Side-chain swaps in a minibinder for a Pseudomonas AraC family regulator

The target is an AraC family transcriptional regulator from Pseudomonas.

Target sequence: MAQLQQTVALAPASEPRKSATGGLSPQRERQVKLLILERLGESLEVTELARACSLSRSHFSRAFKCSTGLSPQDWIRKQRIARAKLLIQHTDMSLTQISLECGFCDQAHFCHMFTRSEGINPFAWRCQVMREPKTSRPRHVPF

Starting binder: PDEFFEFLEDFIELLEEDRDDDNYKDFVKRLLSVLKYYEKRSPGDPEERRKFQEFIRRVEKLLEN

Structure prediction before any mutation:
């Protein structure tokens, strides 16, 4: 009977093509994340990322958020803070050196963004992690 | 846990999922350059250096096929 044809006719009208309005294509997502990794320690503007994808800034920002759950600015900042935490834990670098290495314009901006992210300033954070027990760090590791 | 290493892990997995991409080898070569750059900027902590060396080895294998 024509029930399957009725169902098919209704389904096409009610199923929008969301892939074009959703996130970044897999190729664009890889390209943009790689560009961010390459330029993490440098000045990097959202318009540059959008241009690399041949998208407007507004379209890129919406698509990026759909794919990653974060705005481009918030995602970049998250990676910069993650890198900074690694450097705080494993190096003797000053907070000034770390802020510049991670692409922050100055130490004051770095401290503000870090505190917003972690809840305490990076100097206090460094003191906290240095007091934690190092139970998973054997002395005999050959590297 | 180190969130930066988690991000690198997730990105390497993202590349591994689509080796048929026309840009695959370009992405892999660029990631390798980035990892080597970060390894050189990871001063004297052997544990951190070892983690980057593990990522570098893994990414180098992606170029061998």
């Amino acid at each position: 009977m024509a029930q399957l044809q009725q169902t098919v006719a209704l389904a096409p009208a009610s199923e929008p093509r969301k892939s074009a309005t959703g996130g970044l294509s897999p190729q664009r997502e890889r390209q943009v994340k790689l560009l961010i990794l390459e330029r993490l320690g440098e000045s990097l503007e959202v318009t540059e990322l959008a241009r690399a994808c041949s998208l407007s800034r507004s379209h890129f920002s919406r698509a990026f958020k759909c794919s990653t759950g974060l705005s481009p600015q918030d995602w970049i900042r998250k990676q910069r803070i993650a890198r900074a935490k690694l450097l705080i834990q494993h190096t003797d670098m000053s907070l000034t050196q770390i802020s510049l290495e991670c692409g922050f314009c100055d130490q004051a901006h770095f401290c503000h963004m870090f505190t917003r992210s972690e809840g305490i300033n990076p100097f206090a954070w460094r003191c906290q992690v240095m007091r934690e027990p190092k139970t998973s760090r054997p002395r005999h590791v050959p590297f | 846990p180190d969130e930066f290493f988690e991000f690198l892990e997730d990105f390497i997995e993202l590349l591994e999922e689509d080796r048929d991409d026309d840009n695959y080898k370009d992405f892999v070569k660029r990631l390798l350059s980035v990892l080597k750059y970060y390894e050189k900027r990871s001063p004297g902590d052997p544990e951190e250096r070892r983690k980057f060396q593990e990522f570098i080895r893994r990414v180098e294998k992606l170029l061998e096929n």

All structures are modelled, and whether a swap strengthens, weakens or maintains binding is decided by computation, not measurement.

The first round applies F4W to helix 1 of the starting binder, which serves as the template, the best design so far. The variant is far inferior by the score. F4 lies against target L37, L40, A82, R83 and L86, and tryptophan keeps these neighbours except L40. The larger ring probably fits this mostly hydrophobic site poorly.

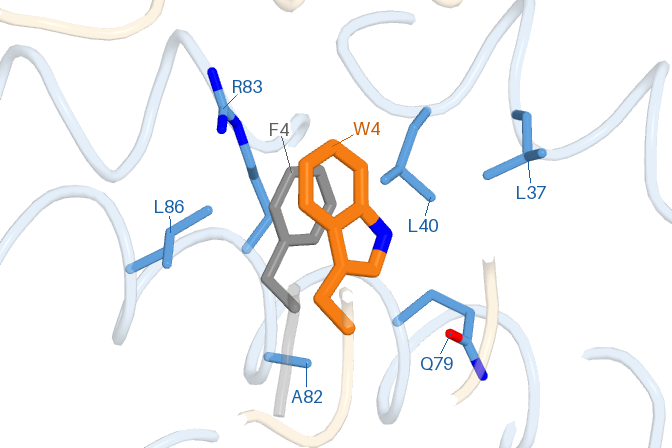
F4W beside target L37, L40, A82, R83 and L86, with the old side chain gray, the new one orange and target residues blue. Dashes in these pictures mark polar contacts in a single prediction; the text counts only contacts that most of the models share.

R30H, in binder helix 2, is predicted to bind more weakly. The arginine forms a salt bridge with target E38 and a hydrogen bond to Q31. Histidine, shorter and mostly neutral, still meets L34 and hydrogen-bonds to E38, but the charge pair and the Q31 bond disappear, which may explain the decline.

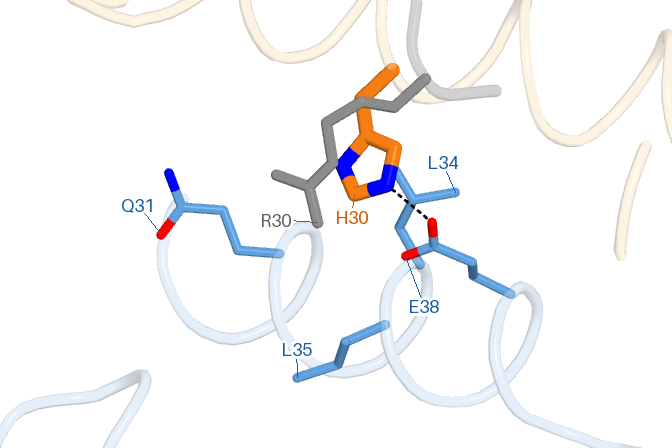
R30H near target Q31, L34 and E38.

With D18Y, in the loop after helix 1, the design is far inferior by the score. The aspartate makes a salt bridge with target R30, which tyrosine cannot reproduce. The variant has no reliable placement on the target, so the importance of that charge is an inference.

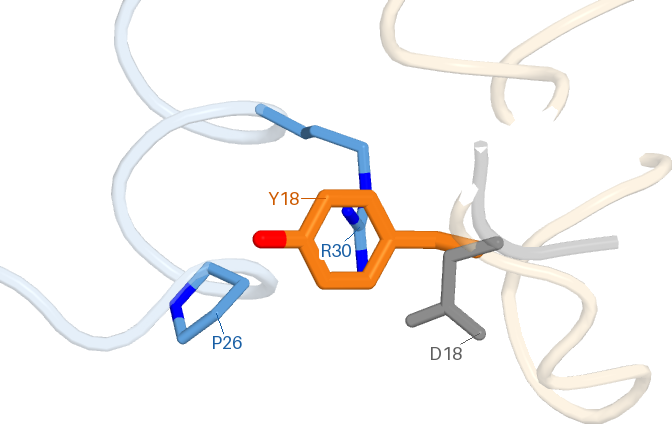
D18Y near target P26 and R30, with the variant laid onto the earlier pose.

The helix 2 swap R41V gives much weaker predicted binding. The arginine only grazes target R83, L87 and E101, whereas valine settles against L87. The binder shifts, however, and its E3, F4 and F5 lose contact with target K85, R83 and L86, respectively. A local gain apparently comes at the expense of helix 1.

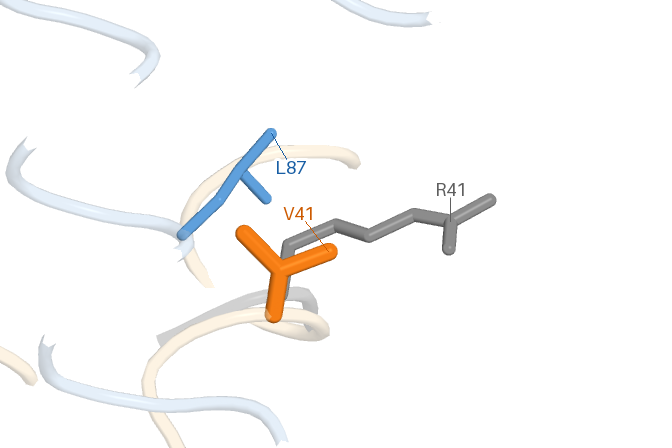
R41V near target L87, with the old binder laid onto the new pose.

E48V, in helix 3, is superior by the score and becomes the template. Both side chains rest against target H90, but valine does so without a charge that is costly to shield from water. New hydrogen bonds also join binder D2 to H90, and binder S42 and the R41 backbone to target R83. Closer seating of this region is a plausible explanation.

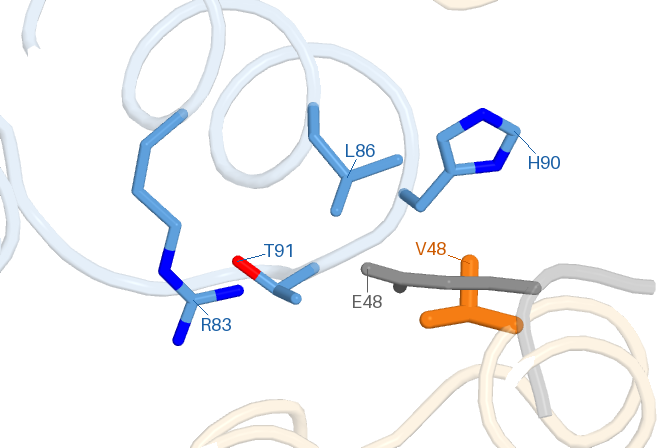
E48V among target R83, L86, H90 and T91.

The next round combines F11M, L14Y, Y38D and P43Q, and the result is predicted to bind more weakly. In helix 1, M11 gives up the phenylalanine's contacts with target R30 and L37, while Y14 adds a hydrogen bond to R30. In helix 2, D38 gains a salt bridge with target R83 but forfeits the tyrosine's bond to the L37 backbone. Loop residue Q43 finds no lasting partner. The new polar links may not repay the losses, though no swap can be blamed alone.

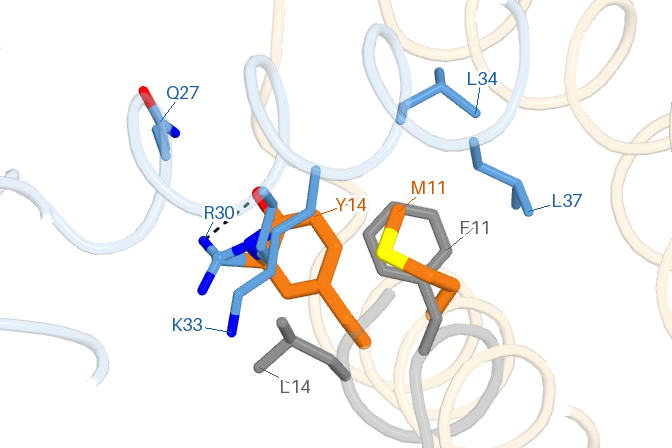
F11M and L14Y near target R30, K33, L34 and L37.

Together, E16R, D21F, R30W and P43K are far inferior by the score, and no dependable complex emerges. Binder E16, in helix 1, and P43 contribute little direct contact, but loop residue D21 pairs with target R30, and binder R30 with target E38. Replacing those salt bridges with aromatic rings is a likely, though unisolated, cause.

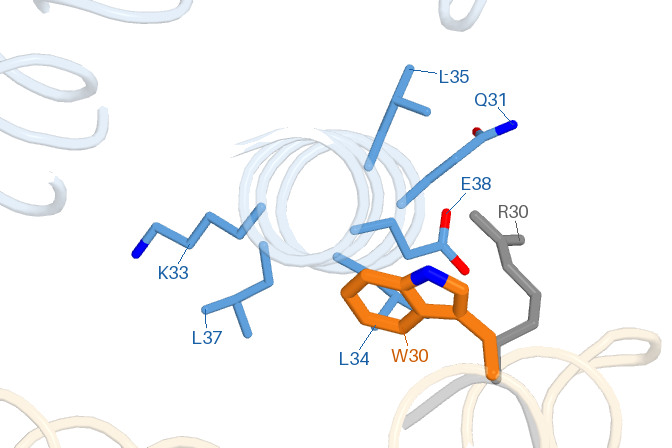
R30W near target Q31, L34 and E38, with the variant laid onto the earlier pose.

F27D, in helix 2, leaves predicted binding about level, and the template stays. The ring lies along target R30, Q31 and L34. Aspartate still touches L34, while forming a salt bridge with R30 and a hydrogen bond to Q31. Polar pairing seems to compensate for the lost ring.

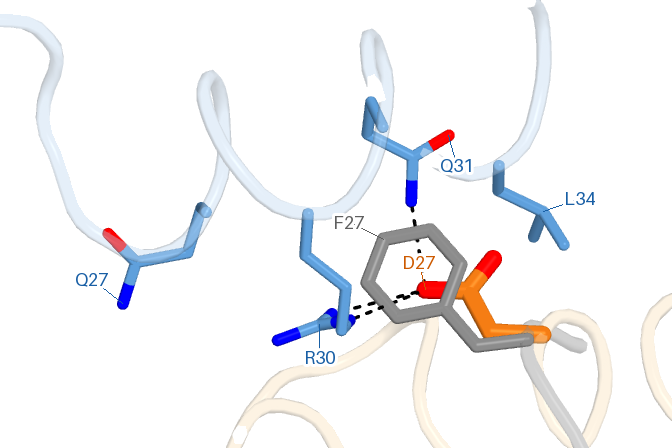
F27D beside target Q27, R30, Q31 and L34.

A round of F7W, D22P, G44Y and D45T is predicted to bind more tightly, and all are carried into the new template. In helix 1, W7 retains target L37, W75 and Q79 and extends to the hydrophobic I36 and L40. In the loop before helix 3, Y44 hydrogen-bonds to target R83 and covers L87 and T91, where glycine offered no contact. T45 stays against H90, bonding backbone to backbone, while loop residue P22 remains off the interface. The larger aromatic surfaces plausibly help, but the credit belongs to the set.

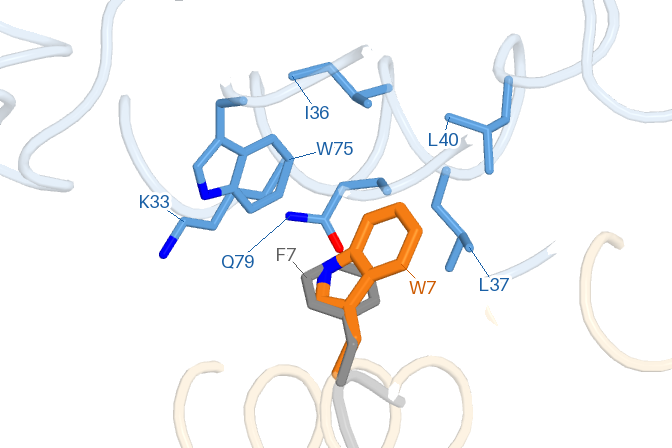
F7W among target I36, L37, L40, W75 and Q79.

The combination L8M, V34I, S42D and F52S is inferior by the score. M8 in helix 1 and I34 in helix 2 keep their predecessors' contacts around target L37. Loop residue D42 turns a hydrogen bond with target R83 into a salt bridge, but sits close to the like-charged E101. In helix 3, S52 abandons the phenylalanine's contact with target L86. Repulsion and lost hydrophobic cover could each contribute.

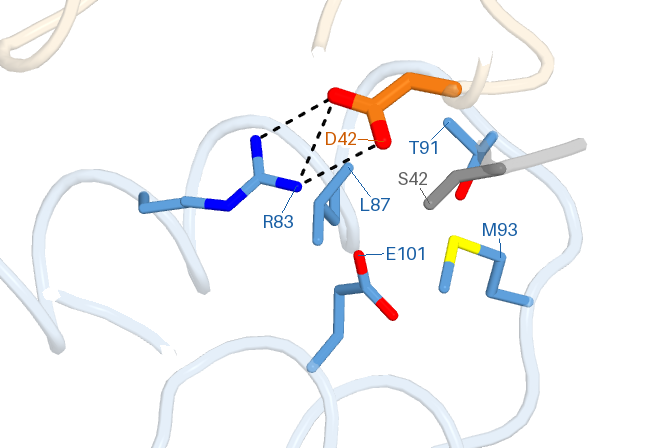
S42D near target R83, L87 and E101.

K25R, in helix 2, scores about the same as the template and is not kept. Neither residue engages the target steadily, and the charge is conserved. Binder S42 loses its hydrogen bond to target R83, with no evident cost.

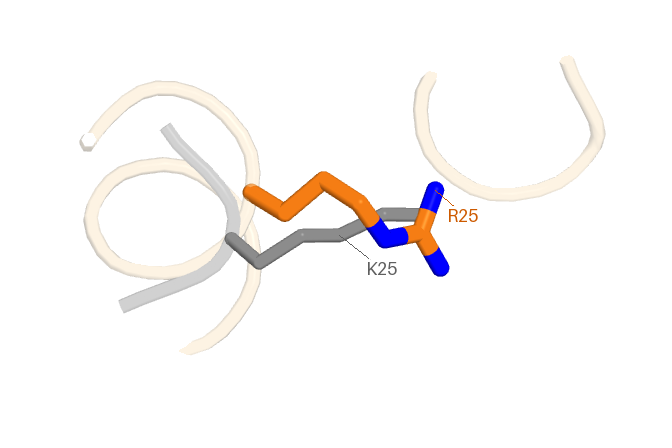
K25R, with no target residue close enough to be drawn.

For S33R, also in helix 2, predicted binding is essentially unchanged, so serine stays. Neither side chain has a regular target partner, which probably explains the tolerance.

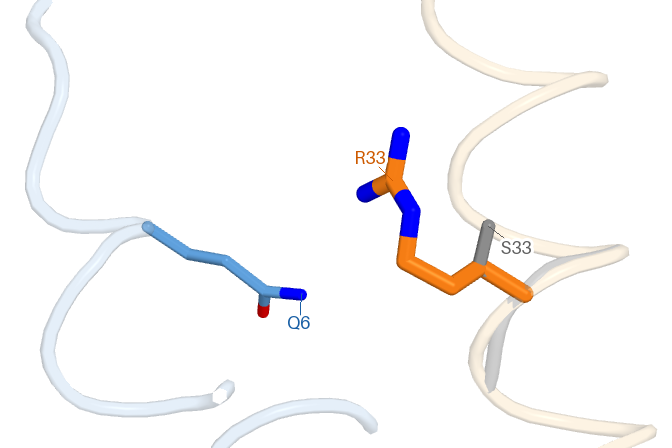
S33R and target Q6, with the old binder laid onto the new pose.

L8F, F11L, N23G and T45S jointly give weaker predicted binding. F8 still meets target L37, and L11 still meets R30, K33 and L34. G23, in helix 2, loses a faint touch with target Q27. S45 keeps its backbone bond to target H90 but no longer nestles against it, and binder D2 lets go of L86 and H90. These small losses may add up, although their shares cannot be separated.

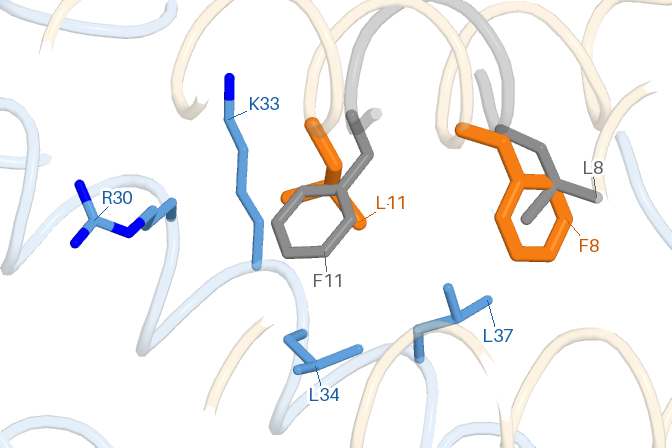
F11L and L8F near target R30, K33, L34 and L37.

E3Q, in helix 1, is on a par with the template by the score and is not adopted. The salt bridge to target K85 becomes a hydrogen bond, suggesting that a neutral polar partner suffices.

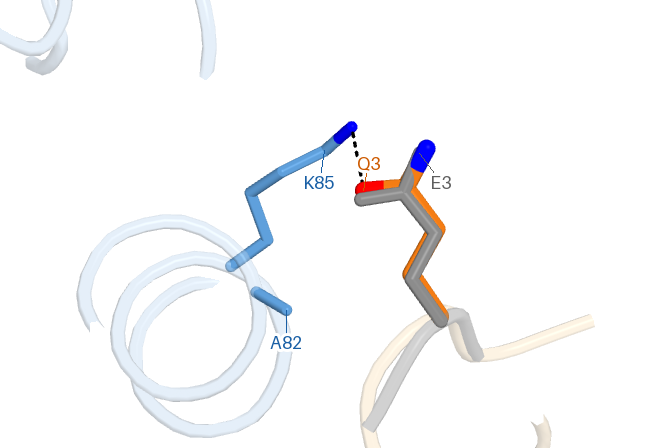
E3Q beside target A82 and K85.

The F11Q variant is predicted to bind more weakly. Phenylalanine lies against target L34 and the hydrocarbon stems of R30 and K33, which glutamine merely brushes. Nearby, binder L14 loses its hold on target E29 and R30. This surface appears to favor a broad nonpolar side chain despite its charged residues.

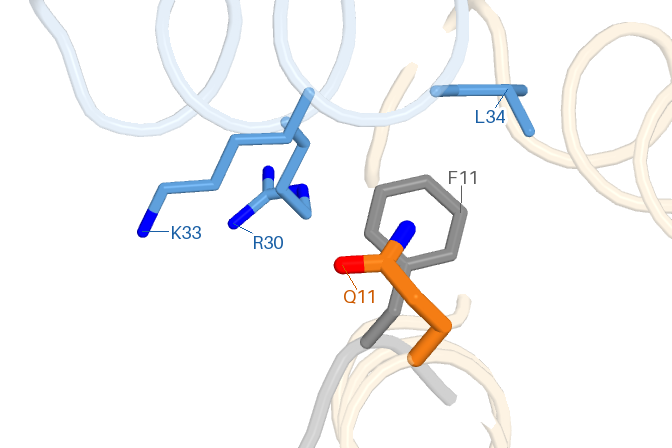
F11Q near target R30, K33 and L34.

F5A, in helix 1, proves inferior by the score. Alanine cannot reach target L86 as the ring does, and hydrogen bonds to target H90, R30 and R83 vanish elsewhere. Covering L86 probably helps seat the binder.

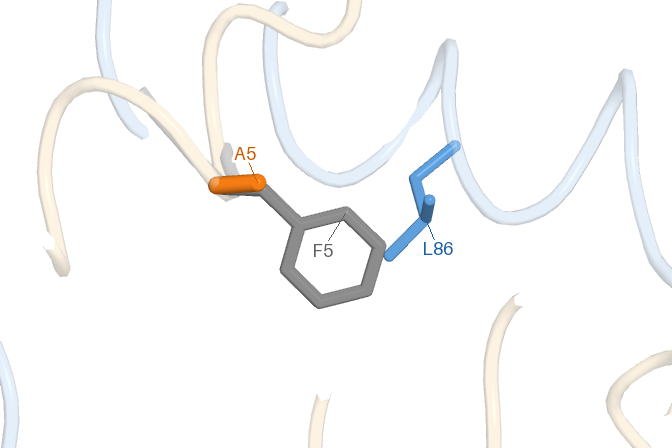
F5A beside target L86.

Predicted binding is weaker when F27Y, L31I, Y37R and S42F are made together. In helix 2, Y27 loses contact with target R30, I31 stays as peripheral as the leucine, and R37 gains a hydrogen bond to the target E38 backbone. F42 exchanges the serine's bond to target R83 for contact with L87, M93 and E101. Binder W7 also parts from target I36. With gains and losses mixed, the contacts identify no clear cause.

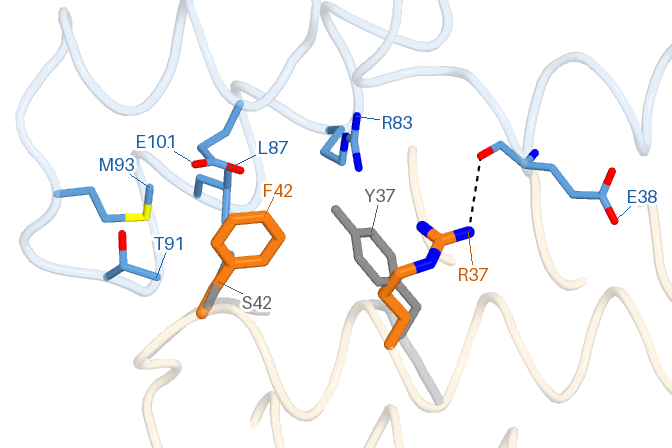
S42F and Y37R near target E38, R83, L87, M93 and E101.

E3Y is inferior to the template by the score. Tyrosine drops the salt bridge to target K85 and only skims A82, while binder W7 and L8 lose target I36 and L37, respectively. Since glutamine is tolerated here, the likely problem is the missing polar link or the ring's bulk, rather than charge alone.

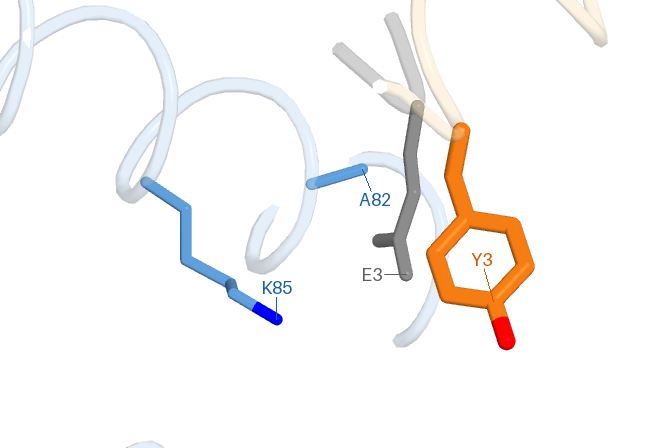
E3Y beside target A82 and K85.

V34S, in helix 2, makes little difference to predicted binding, and valine is retained. Serine keeps the contact with target L37 and loses that with E38, which seems dispensable at this position.

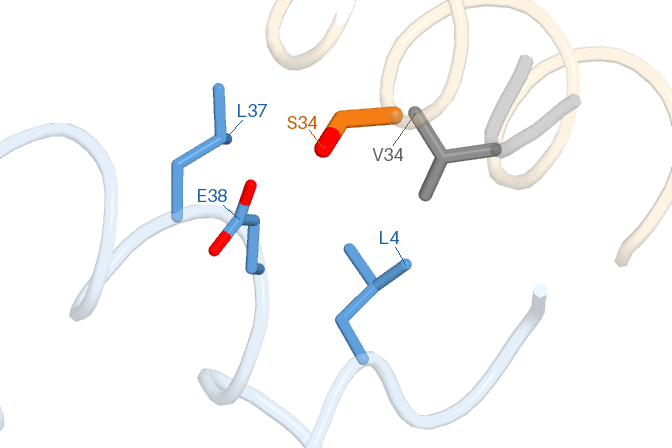
V34S near target L37 and E38.

The best design overall carries E48V, F7W, D22P, G44Y and D45T. It is far superior to the start by the score, and its interface is modelled with confidence.

Final binder: PDEFFEWLEDFIELLEEDRDDPNYKDFVKRLLSVLKYYEKRSPYTPEVRRKFQEFIRRVEKLLEN

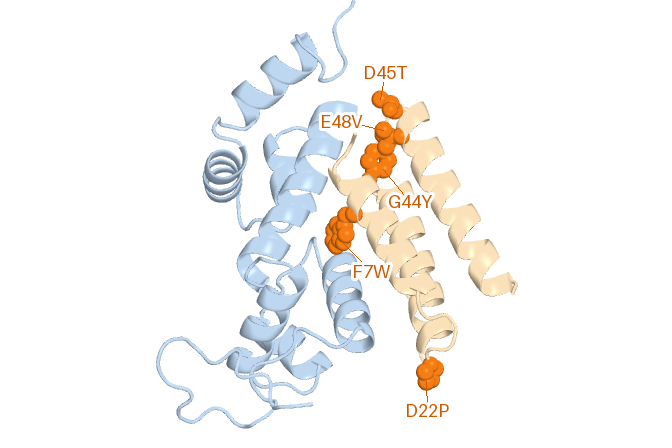
The final complex, with the target pale blue, the binder pale orange and side chains that differ from the start as orange spheres.

The predictions favor hydrophobic cover of the target surfaces around L34, L37 and L86, supplied by phenylalanines at binder positions 4, 5 and 11. Valine is preferred to glutamate at binder position 48, against target H90. Binder W7, reaching target I36 and L40, and Y44, reaching R83, L87 and T91, are favored as part of a group.

Around this core, the models favor complementary polar groups: binder D18, and probably D21, for target R30, binder R30 for target E38, and glutamate or glutamine at binder position 3 for target K85. Binder R41, which pairs with target E101 in the final model, is preferred to valine. Positions 25, 27, 33 and 34 each tolerate the swap tested there alone. The predictions argue against enlarging F4 to tryptophan, replacing F5 or F11 with small or polar residues, and putting aromatic rings in place of the side chains that pair with the target's charges.